# A VHH Against Succinate Dehydrogenase Assembly Factor 2, Change by Change

The target is succinate dehydrogenase assembly factor 2 from Alloalcanivorax, possibly one domain of it, and the binder is a nanobody.

Target sequence: MTPPESLDIAEQKRRFHWQCRRGASEVEVVLNAYLERFFEVDDEQRRARFARLLECEDVDLLEWFTRRSEPEDPELRAFVAELLDRVAQKG

Starting binder, the first parent sequence: QVQLVESGGGLVRTGGSLRLSCAASGSIGSLNLVKWYRQAPGLQREWIATIFSPRYTRYASSVEGRFTGSRENEETVYLYLNNLEPEDTAVYYCEVFVFSRGEAYWGQGTQVTVSS

Computed backbone of the complex, before any changes:
């Protein structure tokens, strides 16, 4: 059985703060917004998708987050689309 | 349609200060990223600042420590220019990237002239 996520979540969030430092501000602000606003309230599946997103190349993230292209993988594409909609909303 | 207006430029003496404003004419949403650029005569446009939130501001090394950006609200960002030098003379432009639209918008620029 997986231990309670609250302890793992705080450790994961701290580690991901380092991975959110990227070469483009457009990428950094989206990643940081997710980490600060949604990471702790999302389920483990979404957190895993975010972790996978952090492994992608800066060039790809920039194109996706500026709506210049989309991920080829359907699951990642859906996650990125949802991410942009969620972080674009006030509050 | 979104329009951006830079303002606050002018003529100041070396060591002086100015406050530039970048203001949008309509609602652009809470998630937008403001970048400041400047262009001196005969030179390429230079990125100088990126303003997103109180926790996310970035500056070019040429202006760090002298220029400070702050967001007033979703539609307005200020850039405070302190301890100005003649080399800061340029037209200053803001660019706003609106994440919900995937679009960047530019202002017309505001002239800053620093005299000896």
């Amino acid at each position: 059985m997986t231990p309670p996520e609250s302890l793992d979540i705080a450790e994961q969030k701290r580690r991901f703060h380092w991975q959110c430092r990227r070469g483009a501000s457009e990428v950094e602000v989206v990643l940081n917004a997710y980490l600060e606003r949604f990471f702790e309230v999302d389920d483990e599946q979404r957190r895993a998708r975010f972790a996978r997103l952090l492994e992608c190349e800066d060039v790809d993230l920039l194109e996706w987050f500026t709506r210049r292209s989309e991920p080829e993988d359907p699951e990642l594409r859906a996650f990125v689309a949802e991410l942009l909609d969620r972080v674009a909303q006030k509050g | 349609q979104v329009q951006l207006v830079e303002s606050g430029g002018g003529l100041v003496r070396t060591g002086g200060s100015l406050r530039l404003s970048c203001a949008a004419s309509g609602s652009i949403g809470s998630l937008n990223l403001v970048k400041w650029y400047r262009q001196a005569p005969g030179l390429q446009r230079e990125w100088i600042a990126t303003i997103f939130s109180p926790r996310y501001t970035r500056y070019a090394s040429s202006v760090e420590g002298r220029f400070t950006g702050s967001r007033e609200n979703e539609e307005t960002v200020y850039l405070y220019l302190n301890n100005l030098e003649p080399e800061d003379t340029a037209v200053y432009y803001c660019e706003v990237f609106v994440f919900s639209r995937g679009e960047a918008y530019w202002g017309q620029g505001t002239q800053v002239t620093v005299s000896s």

The structures and binding effects described here were all computed; none was measured. Residues are counted sequentially along each chain, not by an antibody numbering scheme.

## Trial 1: F52Y, R58Y, R101P

The first trial made two changes in CDR2, F52Y and R58Y, and one in CDR3, R101P. Together they were predicted to impair binding severely, so the parent sequence stayed as it was.

In the parent, F52 packed against the target's V29, R58 formed a salt bridge with the target's E28, and R101 only grazed the target's R67. With all three replaced, the model could not place the binder with confidence. One likely contributor is R58Y, since tyrosine has no positive charge to offer E28. The trial cannot separate that from the other two changes.

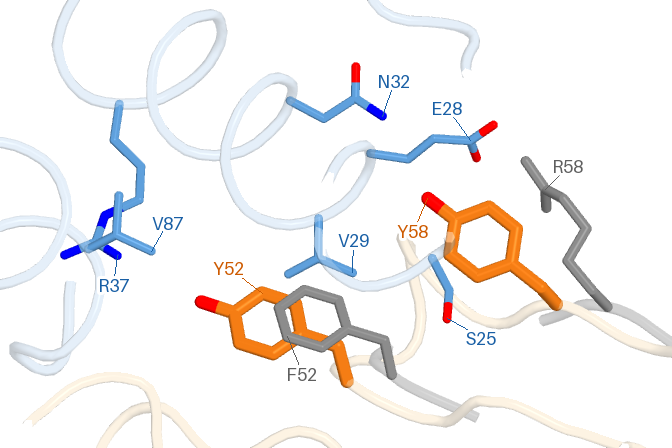
F52Y and R58Y in CDR2, old side chains gray and new ones orange, with target residues S25, E28, V29, N32, R37 and V87 in blue. In every panel, a dashed line is a polar contact in that particular model; a bond that most other predictions lack is treated as absent in the text.

## Trial 2: R58K, S100A

The next trial paired R58K in CDR2 with S100A in CDR3. The modelled interface improved clearly, and both changes were carried into the new parent sequence.

K58 kept the salt bridge with the target's E28, as expected when one positive side chain replaces another. At position 100, serine had made only slight contact with the target's R67 and A88; alanine's backbone now hydrogen-bonded to R67. That new bond may account for some of the gain, but the two changes arrived together and neither can claim it alone.

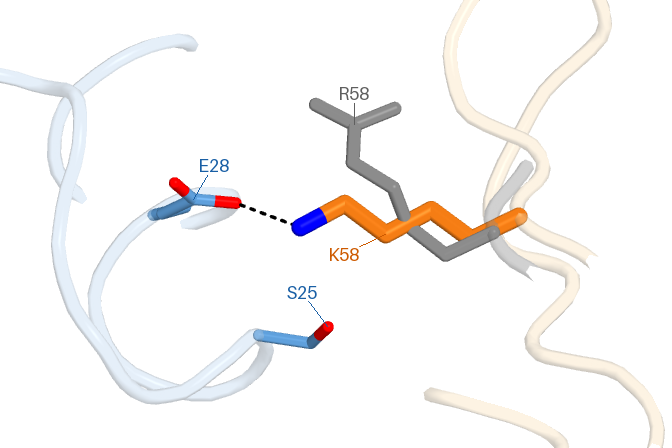
R58K in CDR2, with target residues S25 and E28.

## Trial 3: F52T, Y56R, F99L

Here F52T and Y56R altered CDR2 while F99L altered CDR3. The combination was predicted to be strongly harmful, and the parent sequence was kept.

Y56 had been a busy residue, hydrogen-bonded to the target's S25 and E28 and packed against both, as well as V29. F99 had packed on the target's E26, V29 and V30, while its backbone hydrogen-bonded to R67. After the changes, no trustworthy placement emerged. Y56R and F99L each removed an aromatic ring from a well-used position, which may have cost the interface much of its packing. How the damage divides among the three is unknown.

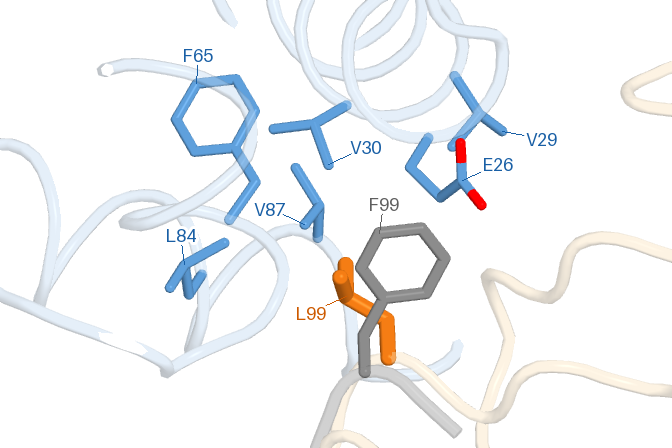
F99L in CDR3, with target residues E26, V29, V30, F65, L84 and V87.

## Trial 4: Y56F, A100V

Y56F in CDR2 was joined by A100V in CDR3. Affinity was expected to fall, by a plain margin rather than a drastic one, and the parent sequence did not change.

This is a useful comparison, because phenylalanine is tyrosine without the hydroxyl. F56 still packed on the target's S25, E28 and V29, but the hydrogen bonds to S25 and E28 were gone. V100 kept its backbone hydrogen bond to the target's R67. The missing hydroxyl is therefore the likeliest reason for the loss, though a cost from the bulkier valine cannot be excluded.

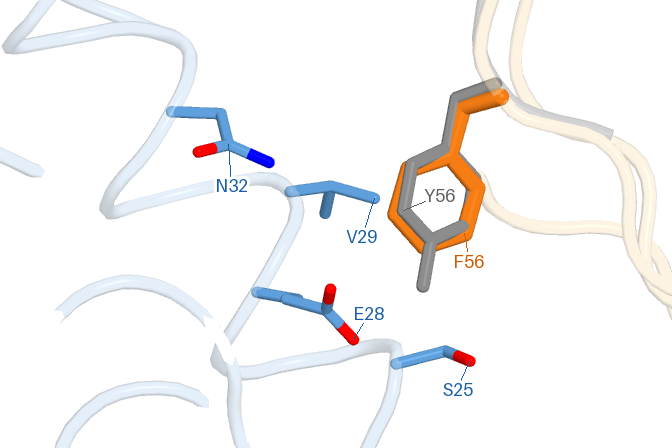
Y56F in CDR2, with target residues S25, E28, V29 and N32.

## Trial 5: S30A, K58R, A100S

This trial touched all three loops: S30A in CDR1, K58R in CDR2 and A100S in CDR3. It was predicted to impair binding, again plainly, and the parent sequence stood.

In the parent, the S30 side chain hydrogen-bonded to the backbone of the target's A88 and packed on K90. A30 made only faint contact there. R58 lost the salt bridge with E28 and ended up near the target's R21, a like charge. S100 retained the backbone bond to R67. Elsewhere, Y56 lost its hydrogen bond to S25, and the framework residue E74 lost its salt bridge with K90. Fewer polar and charged contacts probably explain the decline, with no single change isolated.

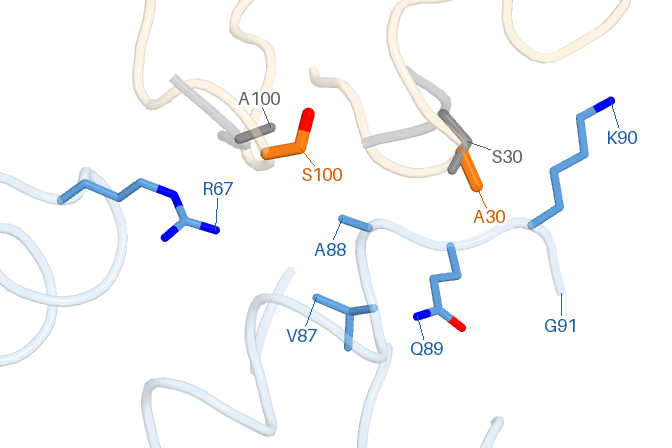
S30A and A100S, with target residues R67, V87, A88, Q89, K90 and G91.

## Trial 6: S30G, F52Q, R55D

S30G in CDR1 came with two CDR2 changes, F52Q and R55D. The set was predicted to be clearly helpful, and all three entered the parent sequence.

G30 gave up the serine side chain's bond but formed a backbone-to-backbone hydrogen bond with the target's A88. Next door, L31 gained packing on the target's V29 and V30 and a backbone-to-backbone bond with V87, while losing its packing on A88. Q52 still packed on V29. D55 had no steady contact, where R55 had only brushed the target's E36. Glycine's lack of a side chain may have let CDR1 settle more closely, but the credit remains shared.

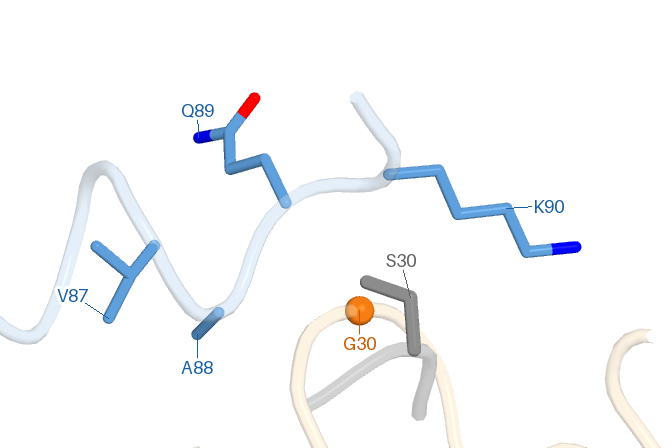
S30G in CDR1, with target residues V87, A88, Q89 and K90.

## Trial 7: Y56Q, F99I

Y56Q in CDR2 and F99I in CDR3 were made on this new parent. The modelled interface deteriorated badly, and neither change was kept.

Q56 barely reached the target's N32, having lost tyrosine's contacts with S25, E28 and V29. I99 kept its backbone bond to R67 and its packing on V30, but no longer packed on E26 or V29. Q52 partly compensated with hydrogen bonds to S25 and E28, yet it left V29, and L31 lost its packing on V30 and its bond with V87. Two aromatic rings had been replaced by smaller, non-aromatic side chains, a plausible cause of the thinner packing.

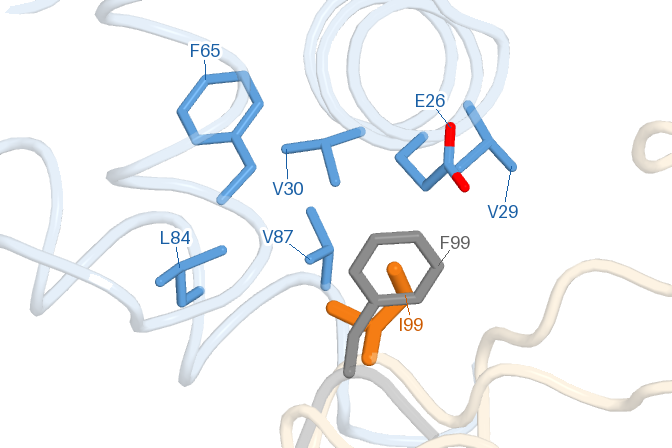
F99I in CDR3, with target residues E26, V29, V30, F65, L84 and V87.

## Trial 8: L31K, F97Y, F99R

L31K changed CDR1, and F97Y and F99R changed CDR3. Binding was predicted to suffer heavily, leaving the parent sequence in place.

L31 had packed on the target's V29, V30 and V87, F97 on T66, and F99 on E26, V29 and V30. The model offered no dependable arrangement for the variant. Two of the new residues, K31 and R99, placed positive charge where greasy side chains had met valines, and charge is costly to bury in such surroundings. That is a reasonable inference, but F97Y was present too.

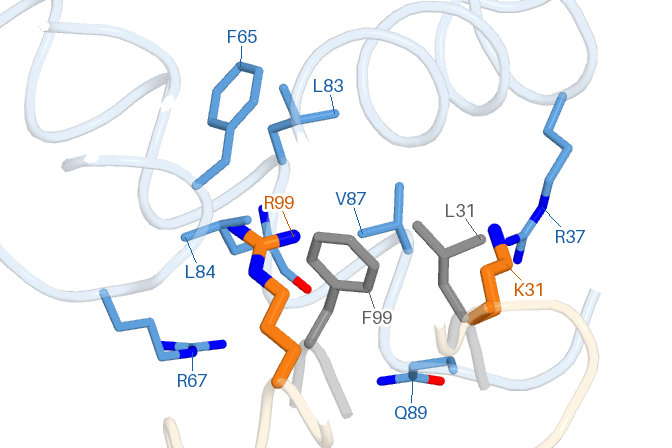
F99R and L31K, the variant laid onto the earlier design's pose, with target residues R37, F65, R67, L83, L84, V87 and Q89.

## Trial 9: Y56T, A100E, G102S

Y56T in CDR2 was combined with A100E and G102S in CDR3. These changes were expected to reduce affinity, plainly but not drastically, and the parent sequence remained.

T56 had no steady contact with the target. E100 only skimmed A88 and Q89, losing the backbone bond to R67 that A100 had made. S102 packed on R67 but lost glycine's backbone bond to R68, and F99 lost its own backbone bond to R67. Q52 gained a hydrogen bond to S25, which evidently did not make up the difference. Threonine is much smaller than tyrosine and probably could not fill its place, though the CDR3 losses may matter as much.

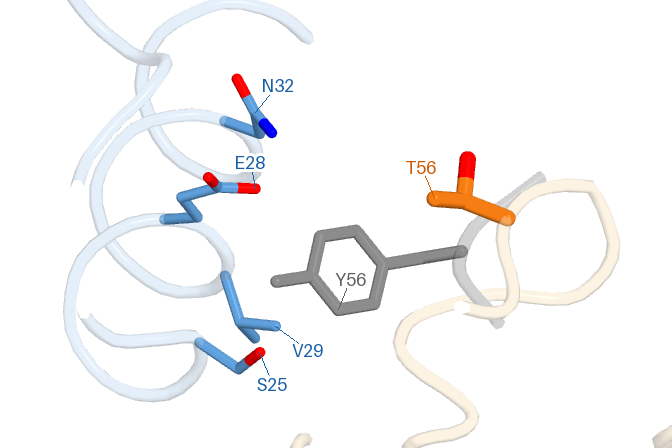
Y56T in CDR2, with target residues S25, E28, V29 and N32.

## Trial 10: L31V, L33A

Both changes fell in CDR1: L31V and L33A. The pair was predicted to be severely harmful, and the parent sequence was retained.

L31 had packed on the target's V29, V30 and V87 and shared a backbone-to-backbone bond with V87. L33 had packed on S25 and E26. Valine and alanine are still hydrophobic, but smaller, and the variant had no reliable modelled pose. Lost bulk is the simplest explanation. Which leucine mattered more was not resolved.

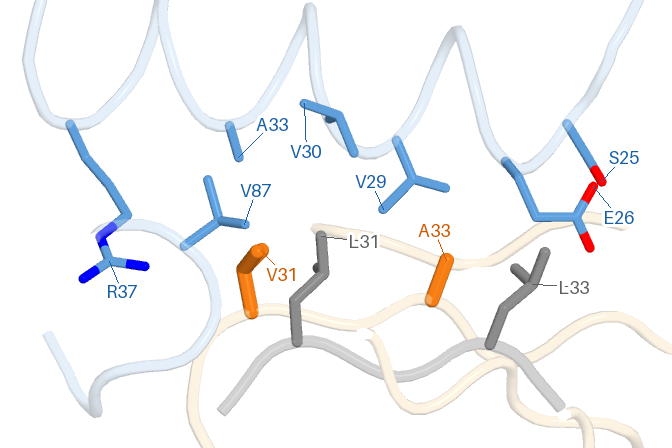
L31V and L33A in CDR1, with target residues S25, E26, V29, V30, A33, R37 and V87.

## Trial 11: G29F, K35N, Q52W

G29F and K35N altered CDR1, with Q52W in CDR2. The prediction was a large loss of binding, so the parent sequence carried on unchanged.

G29 had made only light contact with the target's A88 and K90, K35 had formed a salt bridge with E26, and Q52 had packed on V29. No convincing complex was modelled afterwards. Asparagine carries no charge, so K35N removed the partner for E26; this may have contributed, alongside the large aromatic side chains introduced at 29 and 52.

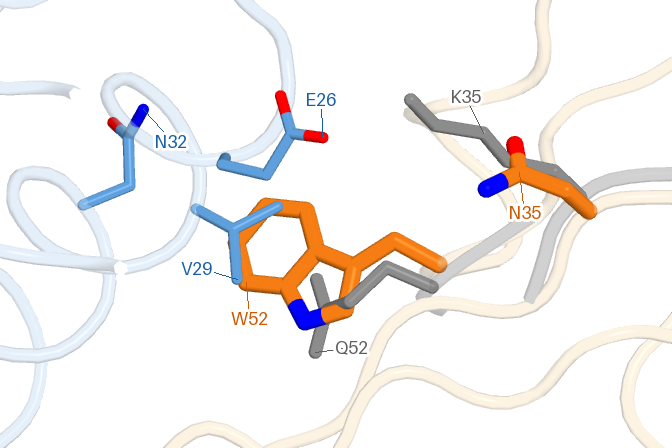
Q52W and K35N, with target residues E26, V29 and N32.

## Trial 12: K35Q, Q52M, F99Y

One change fell in each loop: K35Q in CDR1, Q52M in CDR2 and F99Y in CDR3. The modelled interface deteriorated sharply, and the parent sequence was not replaced.

This time the binder was placed, but in a shifted position. Q35 hydrogen-bonded to the target's S25 instead of pairing with E26. M52 packed on V29 and V30. Y99 packed on E26, V30 and F65, and its side chain hydrogen-bonded to the backbone of E26, but its own backbone bond to R67 was gone. L31 lost its contacts with V29 and V30 and its bond with V87. Replacing charged lysine with neutral glutamine may have weakened the hold on E26, but the shift cannot be pinned on one change.

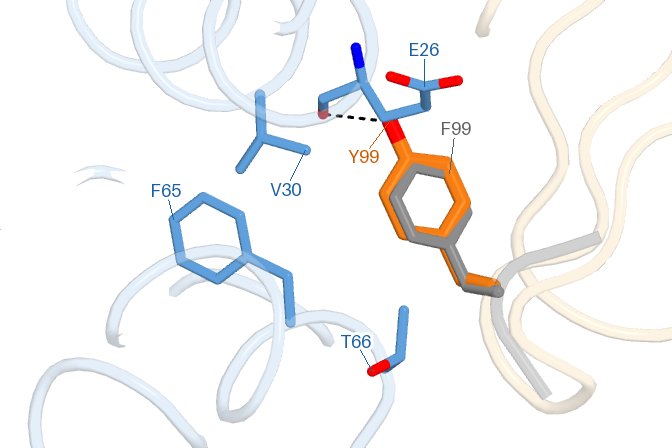
F99Y in CDR3, the old binder laid onto the new pose, with target residues E26, V30, F65 and T66.

## Trial 13: G30I, Q52G

G30I in CDR1 was tested with Q52G in CDR2. Binding was predicted to be impaired, by a plain margin, and the parent sequence held.

I30 packed on the target's Q89 and K90 but lost glycine's backbone bond with A88. G52, with no side chain, had no steady contact where Q52 had packed on V29. L31 lost its backbone bond with V87, and A100 no longer packed on A88. The bulk of isoleucine may have kept the CDR1 backbone from its earlier bonds, although Q52G could also have contributed.

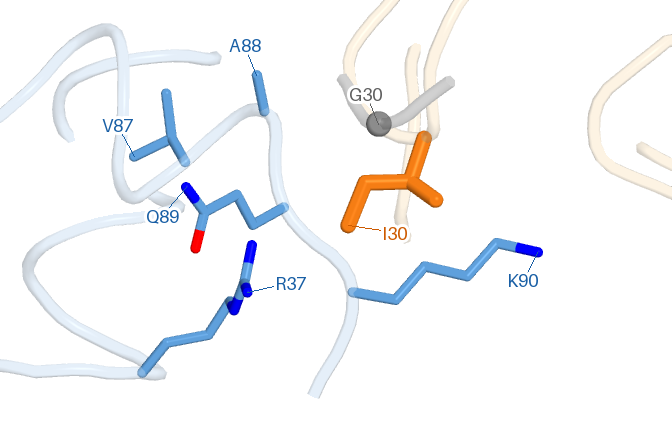
G30I in CDR1, with target residues R37, V87, A88, Q89 and K90.

## Trial 14: L33Y, F97S, F99L

L33Y in CDR1 accompanied F97S and F99L in CDR3. The outcome was predicted to be strongly harmful, and the parent sequence was left alone.

L33 had packed on the target's S25 and E26, F97 on T66, and F99 on E26, V29 and V30. The variant yielded no pose worth trusting. The two CDR3 changes removed both aromatic rings, and serine in particular is small and polar, so lost packing is a fair inference. L33Y, which added bulk, may have played its own part.

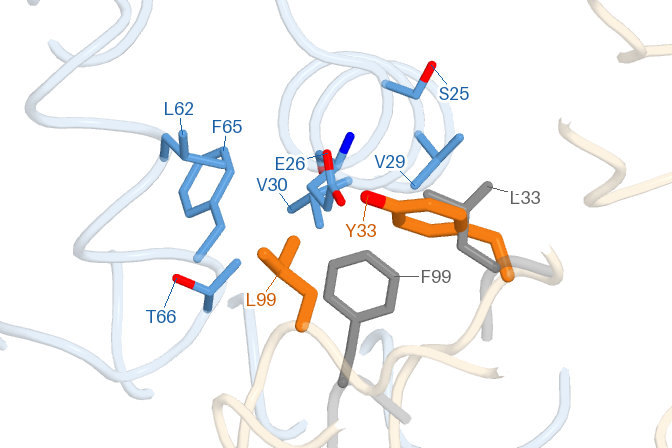
F99L and L33Y, the variant laid onto the earlier design's pose, with target residues S25, E26, V29, V30, L62, F65 and T66.

## Trial 15: G29L, Y56M, F99E

G29L in CDR1, Y56M in CDR2 and F99E in CDR3 formed the next set. Affinity was expected to drop greatly, and the parent sequence stayed.

Y56 had supplied hydrogen bonds to the target's S25 and E28, and F99 had packed on E26, V29 and V30. With the changes in place, the modelled complex was too uncertain to interpret. F99E set a negative charge where the parent's ring had met E26, itself negative, so repulsion may have contributed. Y56M and G29L leave the cause shared.

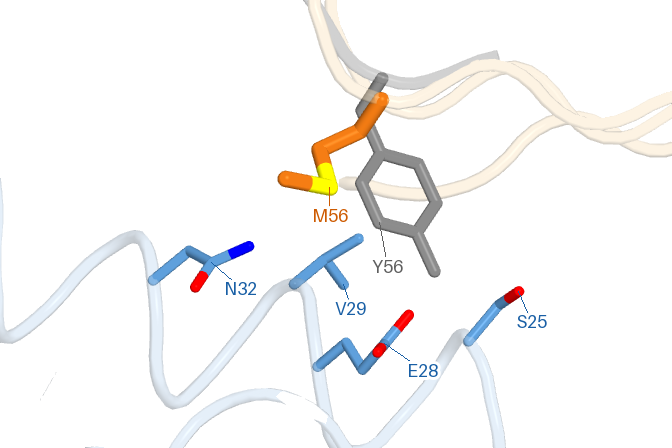
Y56M in CDR2, the variant laid onto the earlier design's pose, with target residues S25, E28, V29 and N32.

## Trial 16: G29F, F99I, G102V

G29F in CDR1 was combined with F99I and G102V in CDR3. It was predicted to be severely harmful, and the parent sequence was unchanged.

G102 had hydrogen-bonded through its backbone to the target's R68, and F99 had contributed both packing and a backbone bond to R67. No confident placement survived. I99 had still been placed on the target in trial 7, so the added bulk at the two glycine positions may have made matters worse here. That comparison is loose, because the accompanying changes differed.

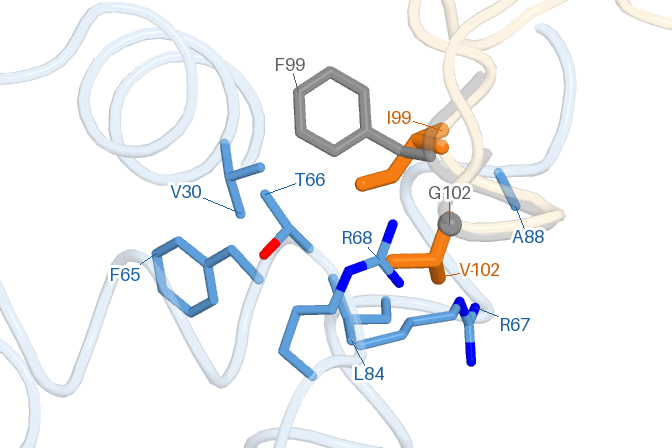
F99I and G102V in CDR3, the variant laid onto the earlier design's pose, with target residues V30, F65, T66, R67, R68, L84 and A88.

## Trial 17: Q52L, R101E, A104S

Q52L in CDR2 joined R101E and A104S in CDR3. Together they were predicted to reduce binding greatly, and the parent sequence was kept.

The binder again shifted on the target. L52 packed on V29 and gained V87, K35 gained a hydrogen bond to S25, and Y56 packed on N32. Against that, L31 lost its packing on V29 and V30 and its backbone bond with V87. E101 barely met R68, and position 104 had no steady contact before or after. The contacts were partly exchanged rather than simply lost, and they do not fully explain so large a decline.

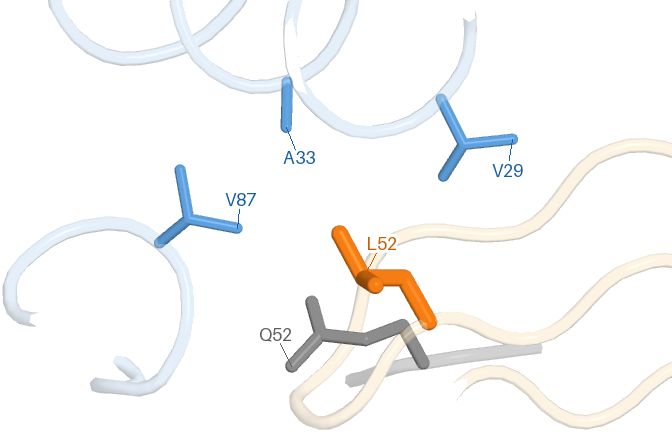
Q52L in CDR2, the old binder laid onto the new pose, with target residues V29, A33 and V87.

## The Final Design

The best design was the parent sequence established in trial 6. It carried R58K, S100A, S30G, F52Q and R55D, and was predicted to bind far better than the starting binder.

Final binder sequence: QVQLVESGGGLVRTGGSLRLSCAASGSIGGLNLVKWYRQAPGLQREWIATIQSPDYTKYASSVEGRFTGSRENEETVYLYLNNLEPEDTAVYYCEVFVFARGEAYWGQGTQVTVSS

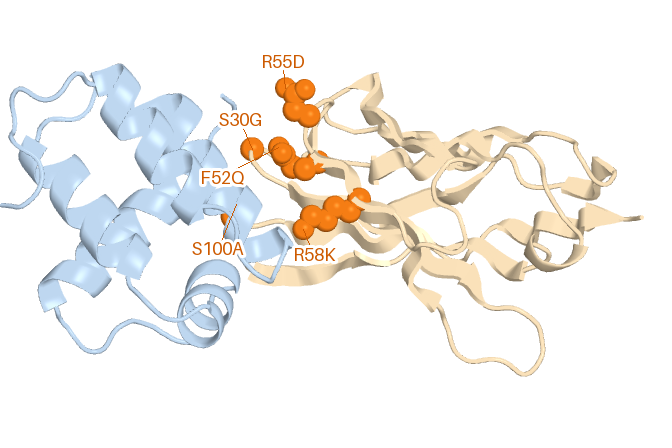
The whole final complex, target pale blue and binder pale orange, with the side chains that differ from the start shown as orange spheres.

## What This Target Wants From a Binder

The predictions favor a binder that sets hydrophobic side chains against the target's valines and positive charges against its glutamates. In CDR1, that means leucine at 31 and 33: shrinking both together was severely harmful. Lysine at 35 suits E26, and both neutral replacements sat in heavily losing sets. Glycine at 30 is favored, with its backbone close to A88; alanine and isoleucine there belonged to losing sets.

In CDR2, keep tyrosine at 56, which combines packing with hydrogen bonds to S25 and E28. All five replacements appeared in losing sets, and phenylalanine, the closest mimic, still lost the hydrogen bonds. Position 58 wants a positive charge facing E28, with lysine the better-supported choice. Position 52 is less clear: glutamine was carried forward, but only in company.

In CDR3, phenylalanine at 99 looks central. Leucine, isoleucine, tyrosine, arginine and glutamate all came with large predicted losses, though never alone. Phenylalanine at 97 is also best left in place. Small alanine at 100 and glycine at 102 go with backbone bonds to R67 and R68. The framework's E74 is worth keeping for its salt bridge with K90, although it was never varied.

The things to avoid are charge at 31 or 99, lost bulk at the CDR1 leucines, and, more tentatively, bulky side chains at glycines 29, 30 and 102. Most changes were tested in groups, so these are preferences to test singly, not settled rules.